Target, ribosome-associated translation inhibitor RaiA from Archaea (the sequence may cover one domain): MSSSYELESGERVARIIGLPKEDSEAPLAESKFLRAVEGLRKVYPKIIEARATVKTTELPKERKRYEVQVLVELPGHRFDFVEEGWSLAETFDGVARKLKSLKTKPEKNPTYRRHPTRAEFESATM

Starting binder, a nanobody, which was the first template: DVQLQASGGGSVQAGGSLRLSCVASQNLSDSVVWGWYRQVPGSQRERVALIVNSIPLYAGSVEGRFTISRDNAKNSIYLQMNNLKPEDSAVYYCRAFDYGDYWGQGTQVTVSS

A model of the two together, with the target as the first chain:
């Protein structure tokens, strides 16, 4: 009974892959991402998936470079982009800004792309 | 100053269920990011589930078994934990990220084989 009377958990449209959980900024980064996806869902309620894939490259002198590839898949089209940065939180600020920019005029956003065929998508994801 | 109170932990056998609750002492904004994290001694605190409005984000290890939900009227979130496993044993912490980043004290979950 109680589960049927609570606010429902929505569909699992948000996903983060490769987030370095030992990074002290990881909780902030994932919160920034989820908030941005929620804002985007208000404009695109039929989002199929919003996925962030994080790659961390260790460099000399204990530096880390973060690359976040973002895919937003909608019925019939998608947006994709890459953000890079020297801190996880900074990089996800960039991700959030680009996701926010998709809310107003998506067809004029340079990240807008038609939905690829399955073959095109699979050949490009690796 | 926002205070979070988590409750509902306990001991159960593997395969059992528990429901965690977390209540904030003040109303939070509509864009608050709520969450559950867990920690075992000697390990880093890890994300279990987050929710903003109705959009959840789960750890892969709990997908399909745990459900995070939100009740705005009660200024609360819940974590329904089904098919519990011994590796789910941990202290579970509630979090709310709003104007500030707030954490609760935690509630112990122990799953026996």
């Amino acid at each position: 009974m109680s589960s049927s009377y609570e606010l429902e958990s929505g569909e699992r449209v948000a996903r983060i892959i490769g987030l370095p959980k030992e990074d002290s900024e990881a909780p902030l980064a994932e919160s920034k991402f989820l908030r941005a996806v929620e804002g985007l869902r208000k404009v695109y309620p039929k989002i199929i998936e919003a996925r962030a894939t994080v790659k961390t490259t260790e460099l000399p002198k204990e530096r880390k470079r973060y690359e976040v590839q973002v895919l937003v898949e909608l019925p019939g089209h998608r947006f994709d982009f890459v953000e890079e940065g020297w801190s996880l939180a900074e990089t996800f600020d960039g991700v959030a800004r680009k996701l926010k920019s998709l809310k107003t005029k998506p067809e004029k956003n340079p990240t807008y792309r038609r939905h690829p065929t399955r073959a095109e998508f699979e050949s490009a994801t690796m | 100053d926002v205070q979070l109170q988590a409750s509902g932990g306990g001991s159960v056998q593997a395969g059992g269920s528990l429901r965690l609750s977390c209540v904030a002492s003040q109303n939070l904004s509509d864009s608050v990011v709520w969450g559950w994290y867990r920690q075992v001694p000697g390990s880093q605190r890890e994300r279990v589930a987050l929710i903003v409005n109705s959009i959840p984000l789960y750890a892969g290890s709990v997908e399909g078994r745990f459900t995070i939900s939100r009740d705005n009227a009660k200024n609360s979130i819940y974590l329904q934990m089904n098919n519990l496993k011994p590796e789910d044993s941990a202290v579970y912490y509630c979090r709310a990220f709003d104007y500030g980043d707030y954490w609760g004290q935690g509630t112990q979950v122990t799953v026996s084989s």

Nothing here was measured at the bench: every structure and every outcome is a computed prediction. Residues are numbered sequentially along each chain as shown, not by an antibody scheme. Each mutant was compared with the template, the best design so far, and replaced it only if it scored better.

The starting design sat across a target helix running from P27 to R41, and reached the neighboring loop (Y5 to V13) and strand (A14 to I16). CDR2 made the broadest contact. Its L50, V52, I55 and L57 all packed on target L34, while N53 hydrogen-bonded to E38 and P56 and Y58 lay against R12. In CDR3, R95 and F97 covered the start of the helix. Framework salt bridges joined E46 to target K21, R47 to E30 and E63 to R15.

## Mutant 1: V33S/R95G

One change fell in CDR1 and one in CDR3. The modelled interface deteriorated badly, and the template stayed. V33 had packed on target S31 and R35; R95 had packed on P27 and hydrogen-bonded to its backbone and to target S31. In the mutant neither position could be placed reliably. Glycine has no side chain to replace arginine's contacts, which may have contributed.

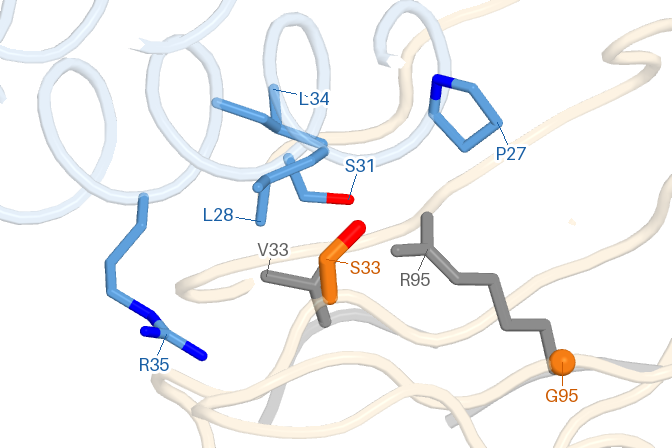
Close-up of V33S/R95G laid onto the earlier design's pose, with old side chains gray, new ones orange, and target residues P27, L28, S31, L34 and R35 blue. Throughout, dashed lines are the polar contacts of just the one model drawn; a bond that most other predictions lack is treated as absent in the text.

## Mutant 2: V52Y/F97Y

Here two tyrosines went in, one in CDR2 and one in CDR3. Predicted affinity was far lower, so neither was carried forward. V52 had packed on target L34 and E38. F97 had packed on L28, S31 and R35, with its backbone hydrogen-bonded to R35. The model gave no dependable position for either tyrosine, and the contacts do not explain why.

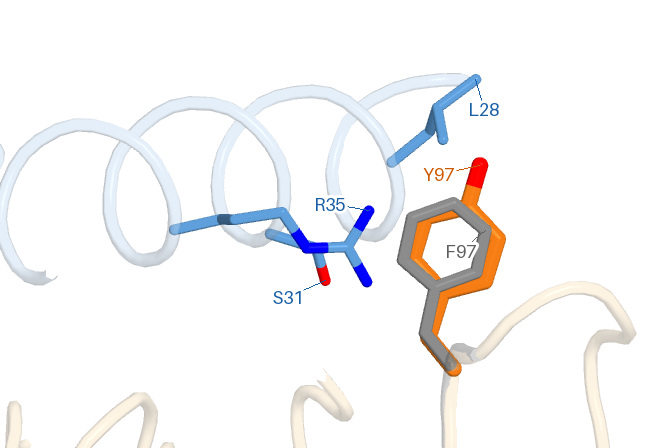
Close-up of F97Y laid onto the earlier design's pose, with target residues L28, S31 and R35.

## Mutant 3: P56E/L57I

These neighboring changes were both in CDR2. The mutant was far inferior by the score, and the template was kept. P56 had packed on target R12, and L57 on A14, R15, I16 and L34. The binder now adopted a different pose: E56 had no lasting contact with the target, and I57 packed only on E38. A negative charge near R12 might have looked attractive, but no such pairing appeared. The contacts do not show which change moved the binder.

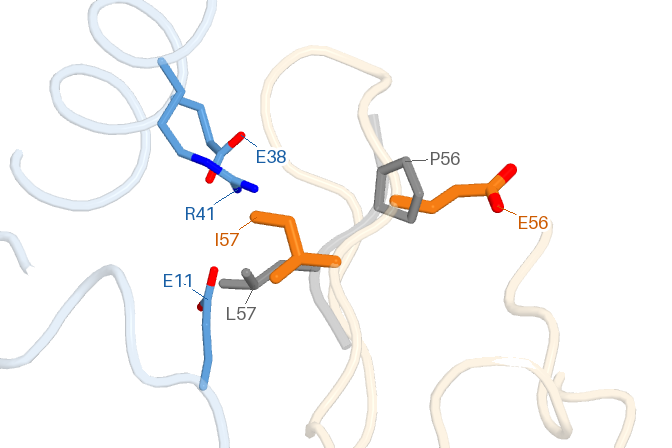
Close-up of P56E/L57I with the old binder laid onto the new pose, showing target residues E11, E38 and R41.

## Mutant 4: I55V/F97R

A CDR2 side chain was trimmed and a CDR3 aromatic became a positive charge. The modelled interface was much worse, and both changes were dropped. I55 had packed on target V13, L34, V37, E38 and R41; F97 had covered L28, S31 and R35. Neither replacement settled into a trustworthy placement. R97 would bring a positive charge towards target R35, a likely source of repulsion.

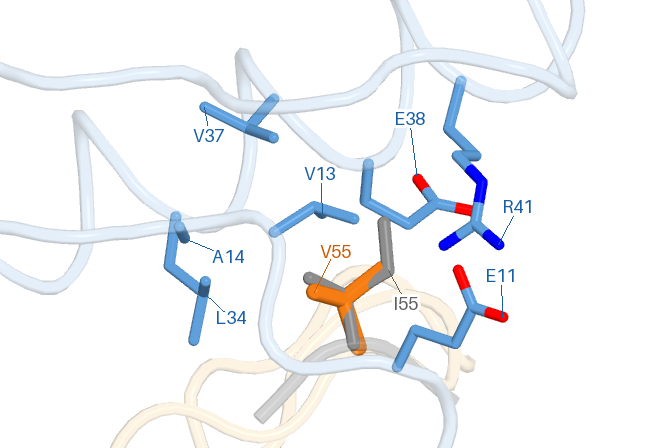
Close-up of I55V laid onto the earlier design's pose, with target residues E11, V13, A14, L34, V37, E38 and R41.

## Mutant 5: V32R/V52I

This pair joined a new charge in CDR1 to a slightly larger aliphatic side chain in CDR2. Predicted affinity fell sharply, leaving the template unchanged. V32 had made only marginal contact with target R35, whereas V52 had packed on L34 and E38. Both new side chains were left without a reliable position. Arginine at 32 probably sat poorly near the like charge of R35.

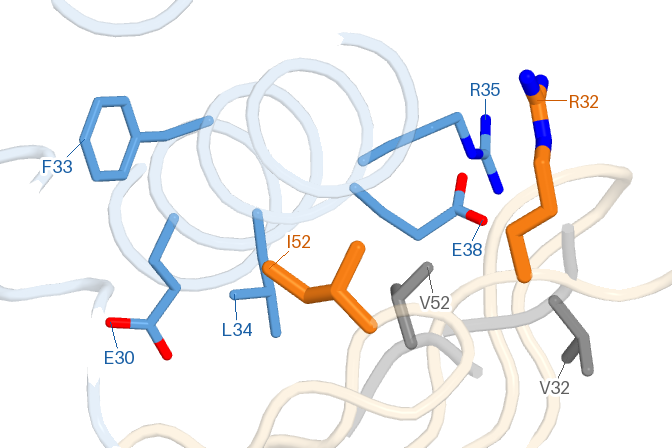
Close-up of V32R/V52I laid onto the earlier design's pose, with target residues E30, F33, L34, R35 and E38.

## Mutant 6: Y58S/R95N

Two large side chains, in CDR2 and CDR3, were replaced by smaller polar ones. By the score the mutant was greatly inferior, and it was not kept. Y58 had hydrogen-bonded to target S9 and packed on R12, while R95 had held P27 and S31. The prediction fixed neither S58 nor N95 with confidence. Shorter side chains may simply have covered less of the target.

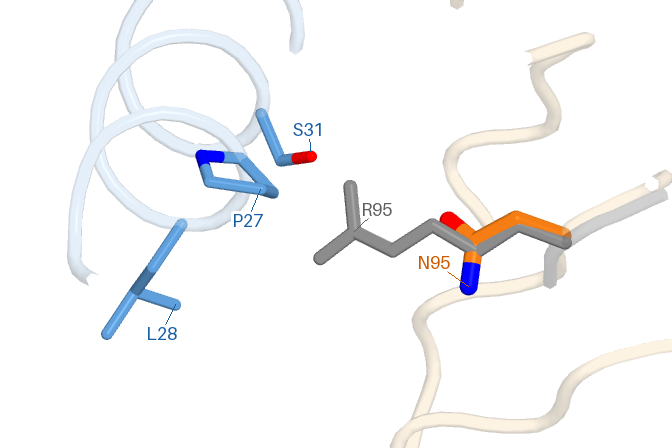
Close-up of R95N laid onto the earlier design's pose, with target residues P27, L28 and S31.

## Mutant 7: V33Q/N53D

The CDR1 change swapped a hydrophobic side chain for a polar one, and the CDR2 change introduced a negative charge. The modelled interface deteriorated greatly, so the template remained. V33 had packed on target S31 and R35; N53 had both packed on and hydrogen-bonded to E38. Neither new residue had a convincing pose. D53 would face the like charge of E38, which plausibly disfavored it.

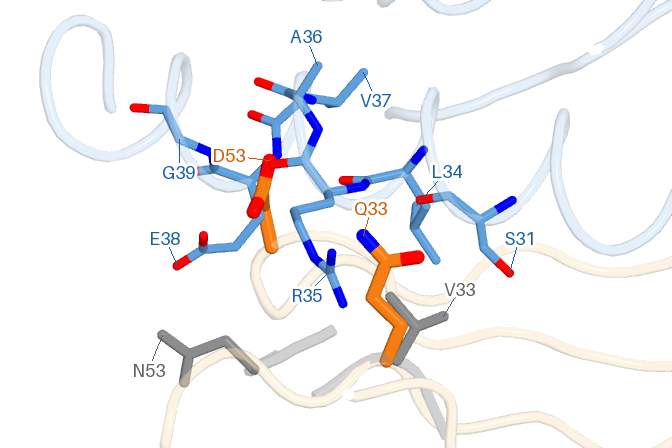
Close-up of V33Q/N53D laid onto the earlier design's pose, with target residues S31, L34, R35, A36, V37, E38 and G39.

## Mutant 8: V52I/L57P

Both changes were in CDR2 and both kept a nonpolar side chain. Predicted affinity was again far lower, and neither was adopted. V52 had packed on target L34 and E38, and L57 on A14, R15, I16 and L34. Those contacts could not be confirmed for I52 or P57. Proline is smaller than leucine and may have filled the space at 57 less well.

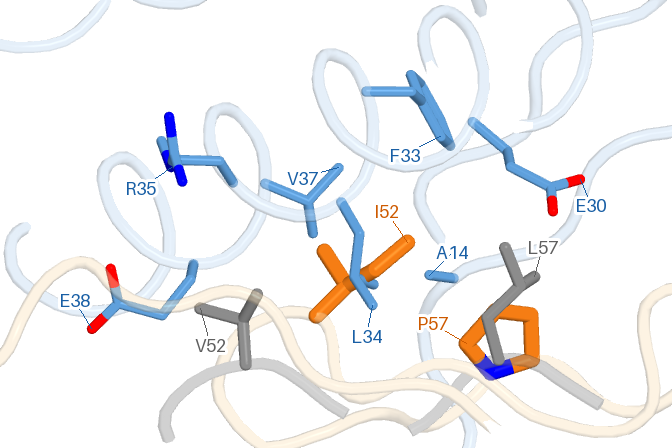
Close-up of V52I/L57P laid onto the earlier design's pose, with target residues A14, E30, F33, L34, R35, V37 and E38.

## Mutant 9: S54H/P56V

These changes sat either side of I55 in CDR2. The result was much inferior by the score, and the template held. S54 had shared a backbone-to-backbone hydrogen bond with target G10, and P56 had packed on R12. The model was unsure where to put H54 or V56. Nothing in the contacts accounts for the size of the drop.

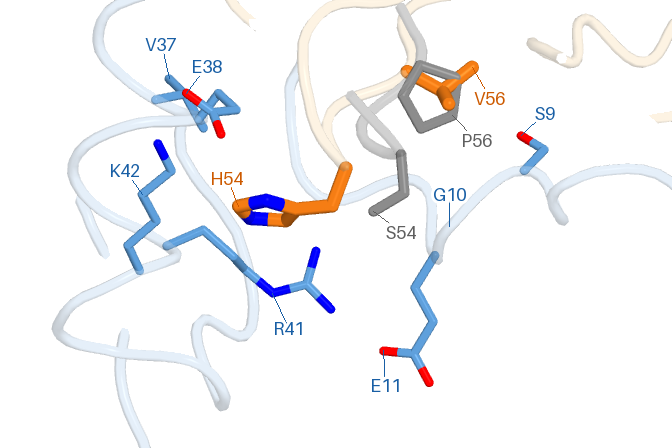
Close-up of S54H/P56V laid onto the earlier design's pose, with target residues S9, G10, E11, V37, E38, R41 and K42.

## Mutant 10: V52P/F97V

One CDR2 valine became proline, and the CDR3 phenylalanine became valine. The modelled interface worsened drastically, so both were discarded. V52 had packed on target L34 and E38; F97 had packed on L28, S31 and R35. Neither substitute found a well-defined place. V97 is smaller and lacks an aromatic ring, so it probably offered less packing surface.

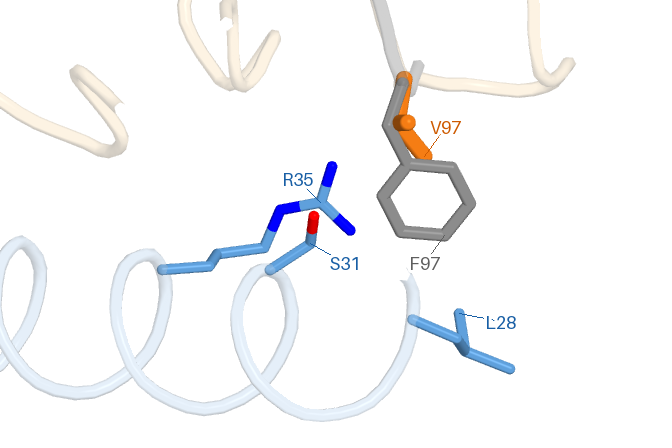
Close-up of F97V laid onto the earlier design's pose, with target residues L28, S31 and R35.

## Mutant 11: I55L/F97Y

This pair reshaped an aliphatic side chain in CDR2 and added a hydroxyl to the CDR3 aromatic. The modelled interface improved, and the mutant became the new template, carrying L55 and Y97. L55 still packed on target L34, V37, E38 and R41, exchanging V13 for A14. Y97 kept all of F97's contacts. Elsewhere S54 gained a hydrogen bond to R41, while V33 no longer packed on R35. Leucine's similar size and greasiness may explain how the packing survived, but the gain cannot be divided between the two changes.

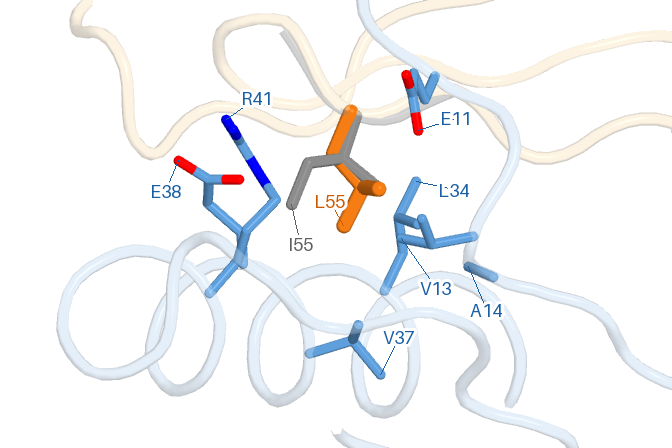
Close-up of I55L with target residues E11, V13, A14, L34, V37, E38 and R41.

## Mutant 12: V52Y/S54G

CDR2 received a larger aromatic at 52 and lost its side chain at 54. Predicted affinity was far below that of the new template, which stayed in place. V52 had packed on target L34 and E38; S54 had bonded to G10 through the backbone and also to R41. Neither Y52 nor G54 was placed with confidence. Glycine's added flexibility may have loosened this stretch.

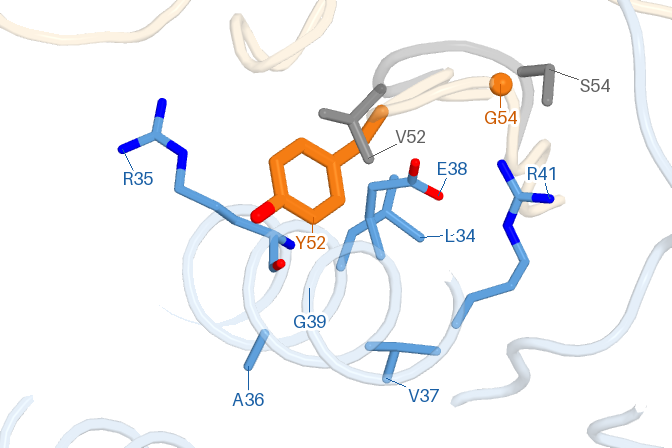
Close-up of V52Y/S54G laid onto the earlier design's pose, with target residues L34, R35, A36, V37, E38, G39 and R41.

## Mutant 13: S54E/R95P

A negative charge entered CDR2, and proline replaced the CDR3 arginine. The mutant was far inferior by the score and was set aside. E54 kept the backbone bond to target G10 but not the bond to R41, and P95 made no stable contact. The pose shifted too, costing framework contacts from Y37 to P27, R70 to E8 and D71 to L7. Proline lacks arginine's charge and hydrogen-bonding side chain, a plausible reason for the loss at 95.

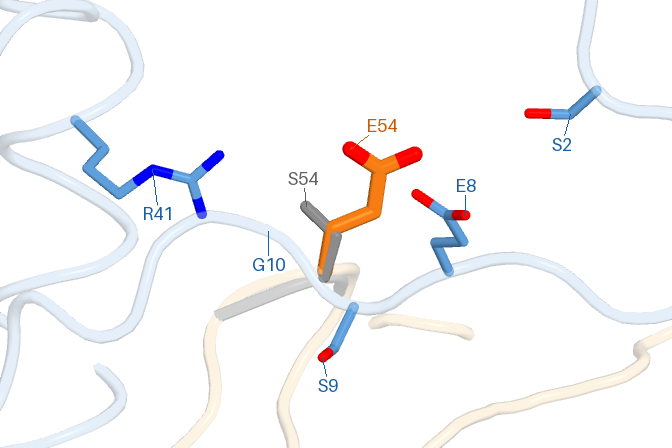
Close-up of S54E with target residues S2, E8, S9, G10 and R41.

## Mutant 14: V52Y/N53K

Adjacent CDR2 positions received an aromatic and a positive charge. The mutant was superior by the score, and Y52 and K53 joined L55 and Y97 in the template. Y52 kept V52's packing on target L34 and E38 and added R35. K53 still packed on E38, though N53's hydrogen bond was gone. L50 now packed on E30 and L34, and L57 added E30, while Y37 lost P27 and E30 and R47 lost its packing on E30. Lysine's charge probably suits E38, but the two changes were never separated.

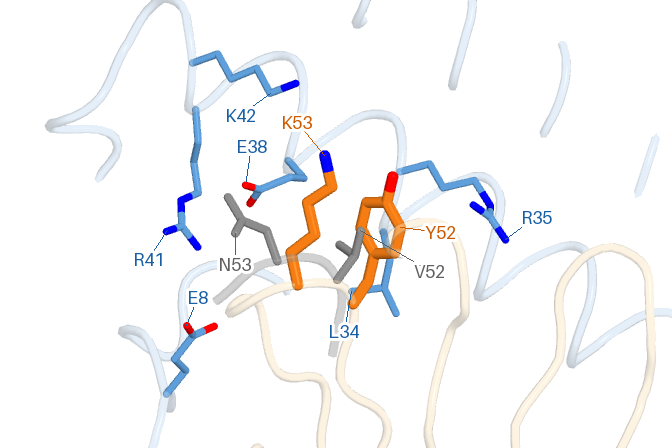
Close-up of V52Y/N53K with target residues E8, L34, R35, E38, R41 and K42.

## Mutant 15: Y52F/Y58K

One CDR2 tyrosine lost its hydroxyl, and another became lysine. The modelled interface deteriorated severely, so the template kept both tyrosines. Y52 had packed on target L34, R35 and E38, and Y58 on R12. The pose of F52 and K58 remained uncertain. K58 would place a positive charge near that of R12, which may have been unfavorable.

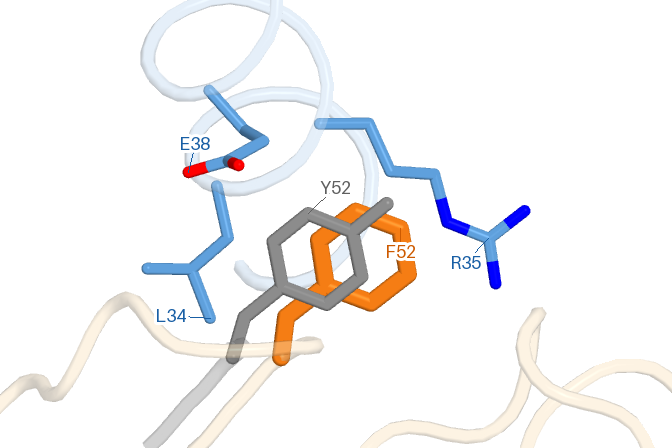
Close-up of Y52F with target residues L34, R35 and E38.

## Mutant 16: S54V/L57F

Both CDR2 changes made the side chain larger and left it nonpolar. Predicted affinity dropped heavily, and neither change was retained. S54 had bonded to target G10 and R41; L57 had packed on A14, R15, I16, E30 and L34. No clear placement emerged for V54 or F57. Phenylalanine may be too bulky for the space leucine filled.

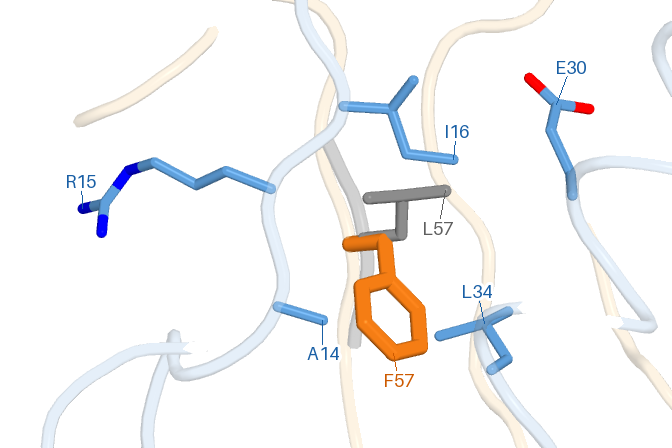
Close-up of L57F laid onto the earlier design's pose, with target residues A14, R15, I16, E30 and L34.

## Mutant 17: S31G/L50R

Binder S31 in CDR1 lost its side chain, and L50 in CDR2 became charged. The mutant scored far lower, and the template survived. The backbone of binder S31 had hydrogen-bonded to target R35, while L50 had packed on E30 and L34. Neither new residue was positioned reliably. Arginine's charge could suit E30, but it was probably a poor exchange for leucine against L34.

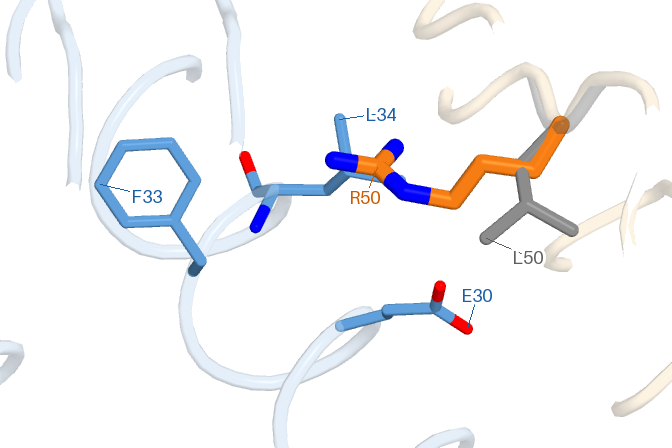
Close-up of L50R laid onto the earlier design's pose, with target residues E30, F33 and L34.

## The resulting design

The best design carried V52Y, N53K, I55L and F97Y, and was far superior to the start by the score, with a confidently predicted interface: DVQLQASGGGSVQAGGSLRLSCVASQNLSDSVVWGWYRQVPGSQRERVALIYKSLPLYAGSVEGRFTISRDNAKNSIYLQMNNLKPEDSAVYYCRAYDYGDYWGQGTQVTVSS

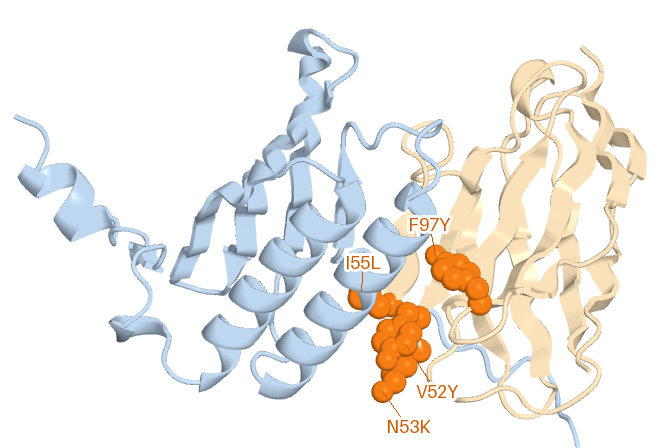
The whole final complex, with the target pale blue, the binder pale orange, and side chains that differ from the start shown as orange spheres.

## What this target wants from a binder

The predictions favor a greasy CDR2 surface over target L34. Leucines at 50, 55 and 57 supplied it, with L55 also reaching A14 and V37, and L57 reaching A14 and I16. Isoleucine, proline and phenylalanine at 57 all accompanied large losses, as did arginine at 50, though always beside another change.

Beside that patch, the final model placed Y52 across L34, R35 and E38, and K53 against E38. Tyrosine at 52 also appeared in two failed mutants, so its value seems to depend on its surroundings. A positive or neutral side chain at 53 looks safer than a negative one. S54 is best left alone: histidine, glycine, glutamate and valine all came with heavy losses, and serine bonded to both G10 and R41.

In CDR3, position 97 favors an aromatic side chain over valine or arginine; tyrosine bonded to the backbone of P27 in the final model. R95 also appears worth keeping, since glycine, asparagine and proline all fared badly in combination. Around target R12, R15 and R35, the advice is to avoid adding positive charge, and to keep Y58 and the salt bridge from E63 to R15. The bridges from E46 to K21 and R47 to E30 also merit keeping, though neither was tested by mutation.

Most changes were tried in pairs, so blame for a single residue remains tentative. Single-change versions would be the clearest next comparison.